# Substitutions in a nanobody against a winged helix-turn-helix regulator

The target is a winged helix-turn-helix transcriptional regulator from *Cylindrospermopsis*, possibly a single domain of it.

Target sequence: MPTSLHTTSYLMAQTFHALSDPIRIAVIELLRHRELCVCDLCNALGISQSKLSFHLKILKQTSLVVNRQEGRWIYYSLNLGQFQILEQYLQDIRVNSPVLPLTSFCE

Starting nanobody, numbered sequentially along the chain: DVQLQASGGGSVQAGGSLRLSCVASQNTSRFIVEGWYRQVPGSQRERVALIIAGELDYAGSVEGRFTISRDNAKNSIYLQMNNLKPEDSAVYYCRAVSYRIYWGQGTQVTVSS

Predicted structure:
């Protein structure tokens, strides 16, 4: 998987959309400490399994989280490689955005 | 280690109001989920009101009557309970979540008809 600005604008927008939700931010913050199963996440967040499932699907579809099955348990963890891609995108904006002379795109 | 101290419970008549407080021993800005649960003897603790990464979440049975709020300067959250009903009688526990789950000791709310 590309690790720099080779990610398309569409994929970048989808990934930022996945982050723009309080419940999904809370999931990410909980997973910063250790992998957690669905039951643990539901208990920590105080939400139903069906509501959590909706959010986990979005996070998984954008590769922000990964899961693994161990017996009857499904464990989720952060995909730090995907977070590195986001970090590099933001860093490039911060570091490599020159202030050029004014021009008009209005005409 | 974080300690949560709940207070503000008491006895009121139906239709009355109470304000619960929960003070944390450390800065609350590190909690991703915080709020209130309640428990009637012989039942599981049930969600009342939560702040989930800044978003307010209420159980249907209390929506419109209860309001959760946070005062970061005092490391505190509050539960304003209006129009209380006998079925709101319970021990109220504050709860906070970061890398682990923290519980307060609880405060009794008794609503008489």
């Amino acid at each position: 998987m590309p690790t720099s600005l080779h990610t398309t604008s569409y994929l970048m927008a989808q990934t930022f959309h996945a982050l723009s939700d309080p419940i999904r931010i809370a999931v990410i913050e909980l997973l910063r400490h250790r992998e957690l199963c669905v039951c643990d996440l539901c208990n920590a967040l105080g939400i139903s399994q069906s509501k959590l499932s909706f959010h986990l699907k979005i996070l998984k579809q954008t590769s922000l989280v990964v899961n693994r099955q161990e017996g009857r348990w499904i464990y989720y963890s952060l995909n730090l490689g995907q977070f590195q891609i986001l970090e590099q995108y933001l860093q490039d904006i911060r570091v490599n955005s020159p202030v050029l002379p004014l021009t008009s795109f209005c005409e | 280690d974080v300690q949560l101290q709940a207070s503000g419970g008491g006895s009121v008549q139906a239709g009355g109001s109470l304000r619960l407080s929960c003070v944390a021993s450390q800065n609350t800005s590190r909690f991703i989920v915080e709020g209130w649960y309640r428990q009637v003897p012989g039942s599981q603790r049930e969600r009342v009101a939560l702040i989930i990464a800044g978003e307010l979440d209420y159980a249907g049975s209390v929506e419109g009557r209860f309001t959760i709020s946070r005062d970061n300067a005092k490391n505190s959250i509050y539960l304003q309970m209006n129009n209380l009903k006998p079925e709101d009688s319970a021990v109220y526990y504050c709860r906070a979540v970061s890398y682990r789950i923290y519980w307060g000791q609880g405060t009794q709310v008794t609503v008489s008809s």

All structures and changes in binding described here come from computation, not from experiment.

## p.Glu55Tyr

The first mutant carries p.Glu55Tyr in the nanobody's CDR2, and the predicted effect is strongly negative. Glu55 originally rests against Pro22 in a target helix. With tyrosine there, the complex cannot be modelled reliably. A rigid aromatic ring may fit poorly where a flexible chain sat. The starting design remains the incumbent, the best design so far.

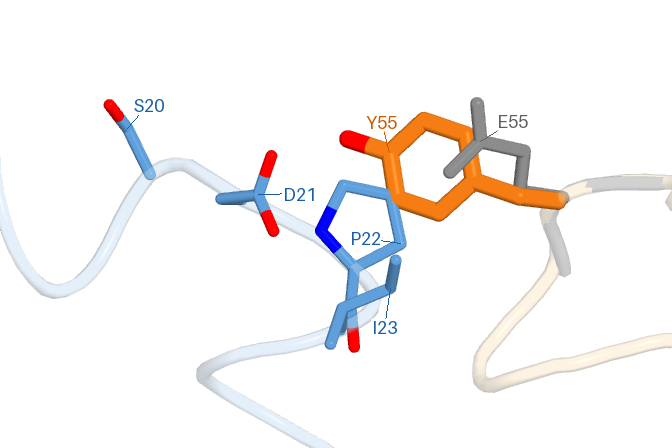
Substitution p.Glu55Tyr, overlaid on the earlier pose near target Ser20, Asp21, Pro22 and Ile23, with the old side chain gray, the new one orange and target residues blue. Here and below, any dashes link polar atoms that lie close in one sampled model; the discussion ignores those that don't recur across predictions.

## p.Asp57Asn and p.Tyr99Val

With p.Asp57Asn in CDR2 and p.Tyr99Val in CDR3, the modelled interaction gets weaker. In the incumbent, Asp57 only grazes target Lys51, while Tyr99 lies against target His33 and hydrogen-bonds through its backbone to target Arg34. The mutant's placement is uncertain. A short, branched valine might cover His33 poorly, but the lost charge at position 57 could also matter. Neither substitution is kept.

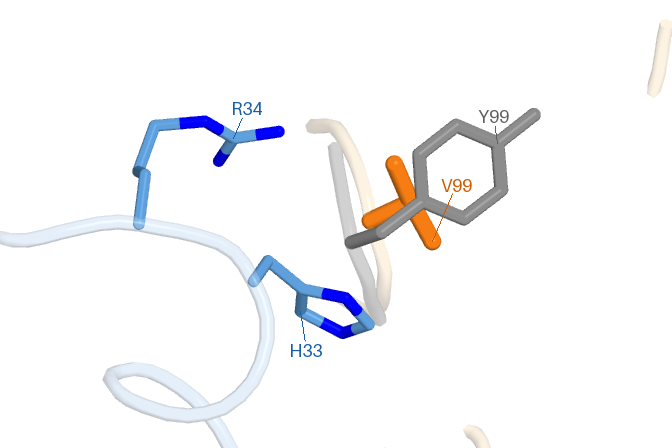
Substitution p.Tyr99Val beside target His33 and Arg34.

## p.Arg95Ala and p.Ser98Arg

Two CDR3 substitutions, p.Arg95Ala and p.Ser98Arg, are together expected to hurt badly. Arg95 hydrogen-bonds to the backbone of target Asn43 and Ala44, which alanine's methyl group cannot do. Ser98 just brushes target Leu30 and His33, and arginine adds considerable bulk there. No dependable binding geometry emerges to separate these explanations, and the incumbent stays.

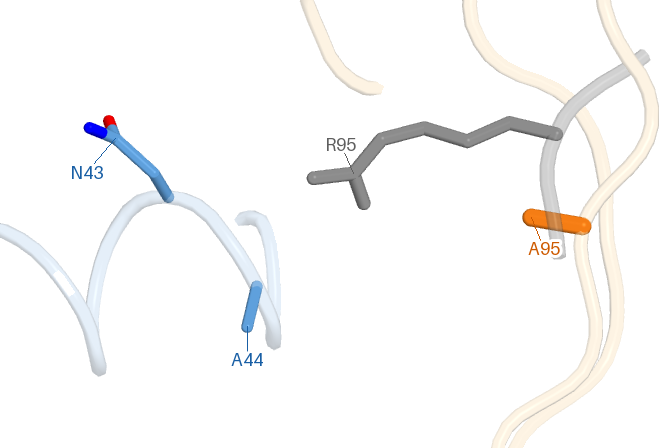
Substitution p.Arg95Ala with target Asn43 and Ala44.

## p.Glu34Leu and p.Tyr99Arg

Combining p.Glu34Leu in CDR1 with p.Tyr99Arg in CDR3 has a positive predicted effect. Nanobody residue 34 makes no persistent contact with the target as either glutamate or leucine. Arg99 does what the tyrosine did, lying against target His33 and keeping the backbone hydrogen bond to target Arg34. These contacts do not explain the gain, and neither substitution can be credited alone. Both enter the new incumbent.

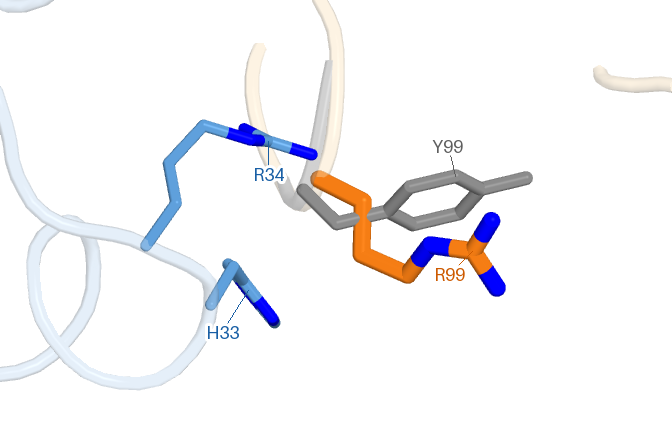
Substitution p.Tyr99Arg next to target His33 and Arg34.

## p.Ile52Phe and p.Arg95Asn

The modelled interaction gets much weaker with p.Ile52Phe in CDR2 and p.Arg95Asn in CDR3. In the incumbent, Ile52 makes a hydrophobic contact with target Ile23, and Arg95 reaches the backbone of target Asn43 and Ala44. Phenylalanine may be too bulky for the first role. Asparagine can donate hydrogen bonds but may be too short for the second. The mutant has no trustworthy pose and is dropped.

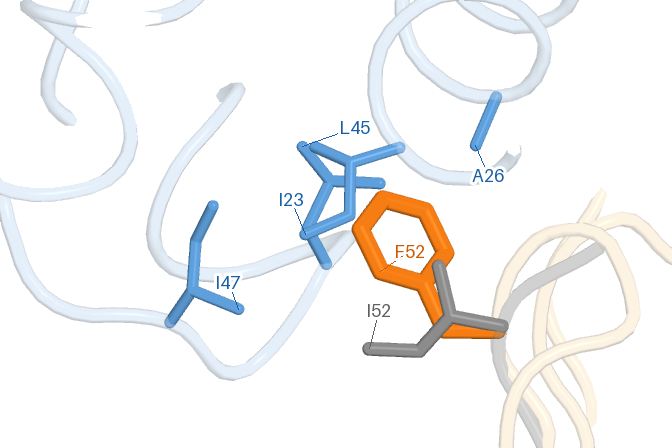
Substitution p.Ile52Phe, superimposed on the earlier pose among target Ile23, Ala26, Leu45 and Ile47.

## p.Leu50Ala and p.Ala53Val

For p.Leu50Ala with p.Ala53Val, both in CDR2, the predicted effect is about neutral. Shortening Leu50 removes its contact with Gly46 in a target loop, which the nanobody's Arg47 now touches instead. Val53 extends alanine's contact with target Pro22 to Ile25 and Ala26. Meanwhile, nanobody Glu55 comes close to the similarly charged target Asp21. Gains and losses may cancel, and the incumbent is unchanged.

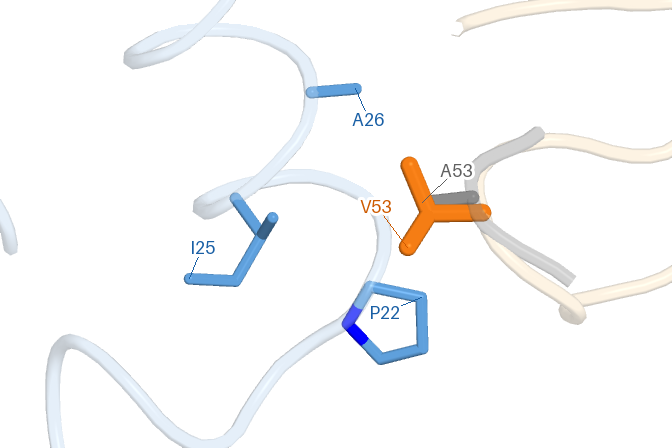
Substitution p.Ala53Val with target Pro22, Ile25 and Ala26.

## p.Ile32Lys and p.Leu50Gln

Pairing p.Ile32Lys in CDR1 with p.Leu50Gln in CDR2 is expected to hurt severely. The incumbent's Ile32 sits against Ala26, Glu29 and Leu30 on a target helix, and its Leu50 covers target Gly46. Both substitutions put polar groups where hydrocarbon met the target, which may be costly if those groups are shielded from water. The resulting arrangement is too uncertain to read, and both are discarded.

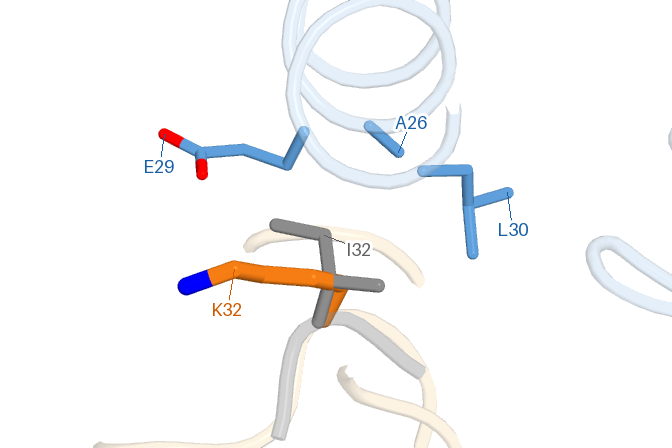
Substitution p.Ile32Lys facing target Ala26, Glu29 and Leu30.

## p.Val33Ile and p.Ser98Ile

This mutant carries p.Val33Ile in CDR1 and p.Ser98Ile in CDR3, with a large negative predicted effect. In the incumbent, nanobody Val33 nestles against target Leu45, and Ser98 lies at the fringe of target Leu30 and His33. Both side chains grow, so crowding at either site is plausible, though there is no reliable pose to confirm it. The incumbent keeps valine and serine.

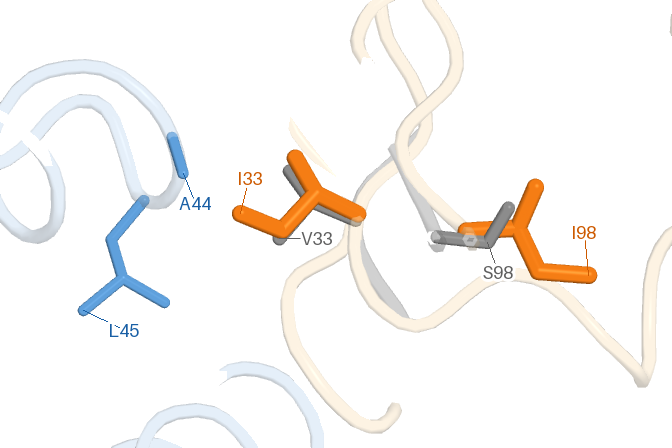
Substitutions p.Val33Ile and p.Ser98Ile, placed on the earlier pose, with target Ala44 and Leu45.

## p.Ile32Ser and p.Asp57Tyr

When p.Ile32Ser in CDR1 accompanies p.Asp57Tyr in CDR2, the modelled interaction weakens. Ser32 still touches target Ala26 and forms a hydrogen bond to Glu29, but it gives up isoleucine's packing against Glu29 and Leu30. Tyr57 exchanges a marginal contact with target Lys51 for packing against Ile23. The new contacts may not repay the lost nonpolar surface at position 32, although the two effects cannot be separated. The incumbent stands.

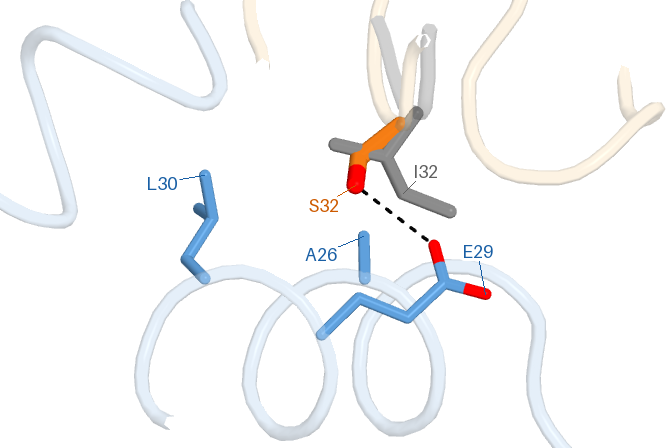
Substitution p.Ile32Ser beside target Ala26, Glu29 and Leu30.

## p.Ala53Met

On its own, p.Ala53Met in CDR2 is expected to help. Alanine reaches only target Pro22, whereas methionine also lies along Ile25 and Ala26. Its flexible, nonpolar chain probably covers more of this hydrophobic helical patch. Valine reached the same residues earlier without a net gain, but it came with p.Leu50Ala, so the two are not directly comparable. Met53 joins the incumbent.

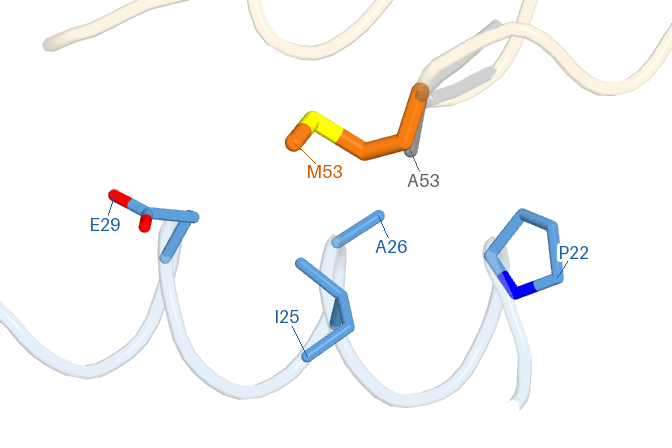
Substitution p.Ala53Met with target Pro22, Ile25, Ala26 and Glu29.

## p.Ile52Val and p.Arg99Asn

The predicted effect of p.Ile52Val in CDR2 plus p.Arg99Asn in CDR3 is negative. Valine, one carbon smaller than isoleucine, loses target Ile23 and only skims Pro22, Ala26 and Leu45. Nearby, nanobody Leu50 loses its contact with target Gly46. Asn99 preserves both the contact with target His33 and the backbone hydrogen bond to Arg34. Looser CDR2 packing is therefore the likelier cause, though it is not isolated. The mutant is set aside.

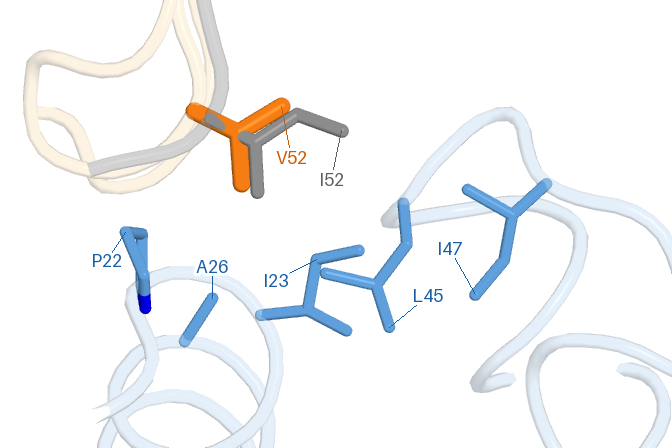
Substitution p.Ile52Val amid target Pro22, Ile23, Ala26, Leu45 and Ile47.

## p.Ile32Leu

The single CDR1 substitution p.Ile32Leu makes the modelled interaction far weaker. Leucine keeps target Glu29 and Leu30 but loses Ala26, and nanobody Ile52 also parts from target Ile23. Leucine and isoleucine are isomers that differ in where the side chain branches. This suggests that the site depends on shape as well as hydrophobicity, and that a poor fit here disturbs CDR2 too. The incumbent retains Ile32.

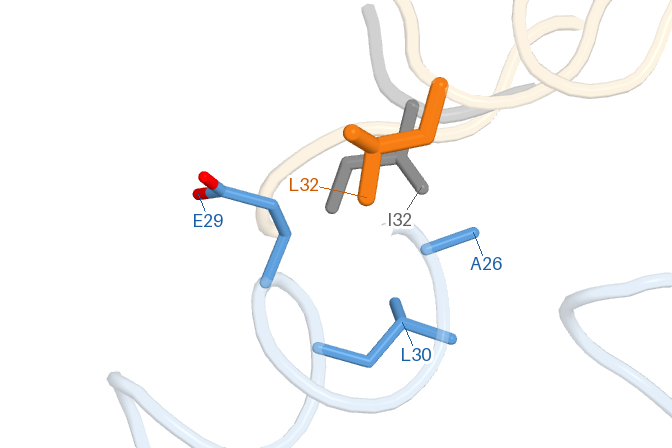
Substitution p.Ile32Leu against target Ala26, Glu29 and Leu30.

## p.Ile52Leu and p.Arg95Met

Together, p.Ile52Leu in CDR2 and p.Arg95Met in CDR3 are expected to hurt greatly. Leucine changes the shape of the side chain that meets target Ile23. Methionine keeps much of arginine's length but cannot donate its hydrogen bonds to the backbone of target Asn43 and Ala44. The mutant cannot be positioned with confidence, so either substitution could be responsible. Neither is carried forward.

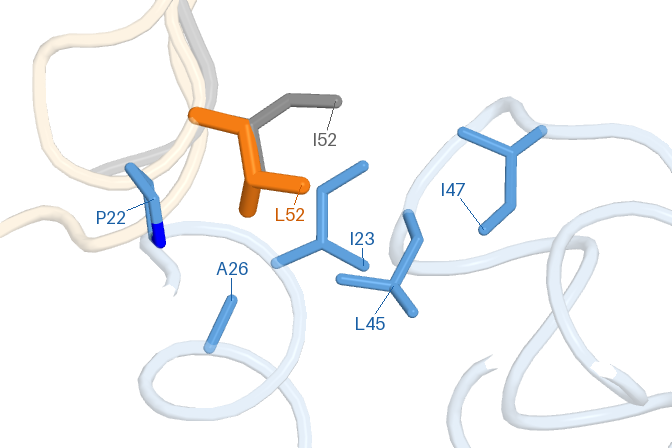
Substitution p.Ile52Leu, laid over the earlier pose with target Pro22, Ile23, Ala26, Leu45 and Ile47.

## p.Glu55Lys and p.Arg100Asp

With two charge reversals, p.Glu55Lys in CDR2 and p.Arg100Asp in CDR3, the modelled interaction gets stronger. Arg100 had no lasting target contact, whereas Asp100 forms a salt bridge with Arg34 on a target strand. Lys55 keeps glutamate's contact with target Pro22 and adds Ile23, although it brings a positive charge near target Lys51. The salt bridge and extra packing plausibly outweigh that repulsion, but their shares are unknown. This mutant becomes the incumbent.

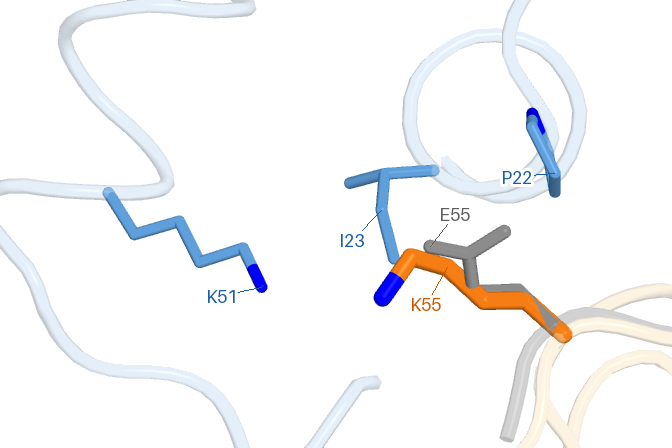
Substitution p.Glu55Lys near target Pro22, Ile23 and Lys51.

## p.Ile52Leu and p.Met53Trp

The adjacent CDR2 substitutions p.Ile52Leu and p.Met53Trp have a strongly negative predicted effect. Leu52 contacts target Leu45 in place of Ile23. Trp53 keeps target Pro22 and Ile25 but trades Ala26 for Glu29. The large indole ring may not settle against the helix as methionine does, and leucine may fit worse than isoleucine. The incumbent is retained.

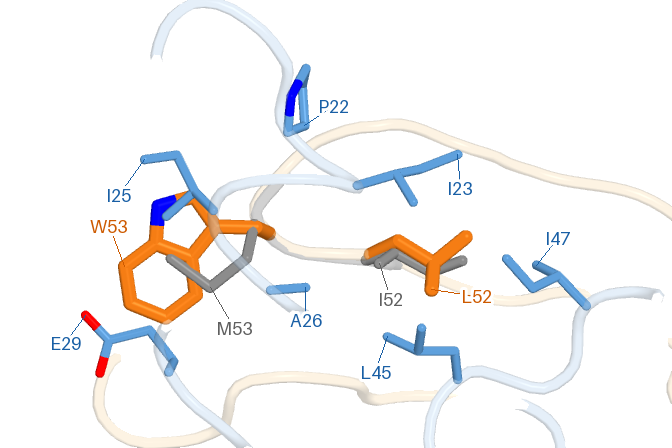
Substitutions p.Met53Trp and p.Ile52Leu with target Pro22, Ile23, Ile25, Ala26, Glu29, Leu45 and Ile47.

## p.Ile32Lys and p.Ile101Val

For p.Ile32Lys in CDR1 with p.Ile101Val in CDR3, the modelled interaction becomes much weaker. The incumbent's Ile32 fits against target Ala26, Glu29 and Leu30, while Ile101 makes only glancing contact with target Asn43 and Ala44. No credible pose is obtained. Lys32 also appeared in an earlier mutant with a large predicted loss, making it the main suspect, though it is never tested alone. The incumbent stays.

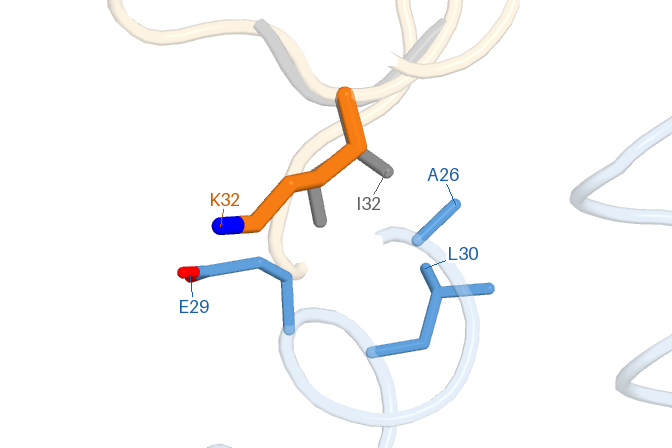
Substitution p.Ile32Lys, shown on the earlier pose with target Ala26, Glu29 and Leu30.

## The resulting design

The best design overall carries p.Glu34Leu, p.Ala53Met, p.Glu55Lys, p.Tyr99Arg and p.Arg100Asp. Its interface is modelled with confidence, and its predicted interaction is much stronger than that of the starting nanobody.

Final sequence: DVQLQASGGGSVQAGGSLRLSCVASQNTSRFIVLGWYRQVPGSQRERVALIIMGKLDYAGSVEGRFTISRDNAKNSIYLQMNNLKPEDSAVYYCRAVSRDIYWGQGTQVTVSS

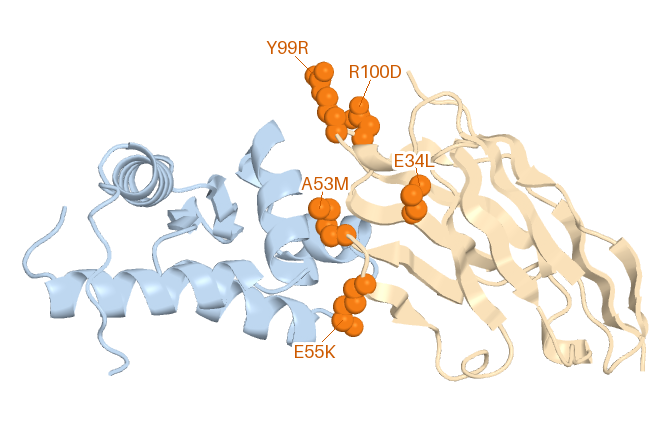
The whole final complex, with the target pale blue, the nanobody pale orange and side chains that differ from the start as orange spheres.

## What this target wants from a binder

The predictions favor closely fitted nonpolar side chains against the target helix running through Pro22, Ile23, Ile25, Ala26 and Leu30. Nanobody positions 32 and 52 do best as isoleucine, with the firmest evidence at 32, where leucine alone causes a large predicted loss. Position 53 benefits from methionine's reach. Nanobody Val33 and Leu50 extend the packing to target Leu45 and Gly46.

Among the polar contacts, the predictions favor nanobody Arg95 donating hydrogen bonds to the backbone of target Asn43 and Ala44. Every mutant lacking it fares much worse, although each also carries another substitution. They also favor the pairing of nanobody Lys55, against target Pro22 and Ile23, with Asp100, opposite target Arg34. Position 99 keeps its contacts with target His33 and Arg34 as tyrosine, arginine or asparagine, which fits a hydrogen bond made by the backbone. Nanobody Leu34 is retained with Arg99 but has no evident interface role.

The predictions argue against tyrosine at nanobody position 55 and against exchanging either key isoleucine, even for a close relative. More tentatively, since the evidence comes from paired substitutions, they discourage tryptophan at 53 and added bulk at 33 or 98.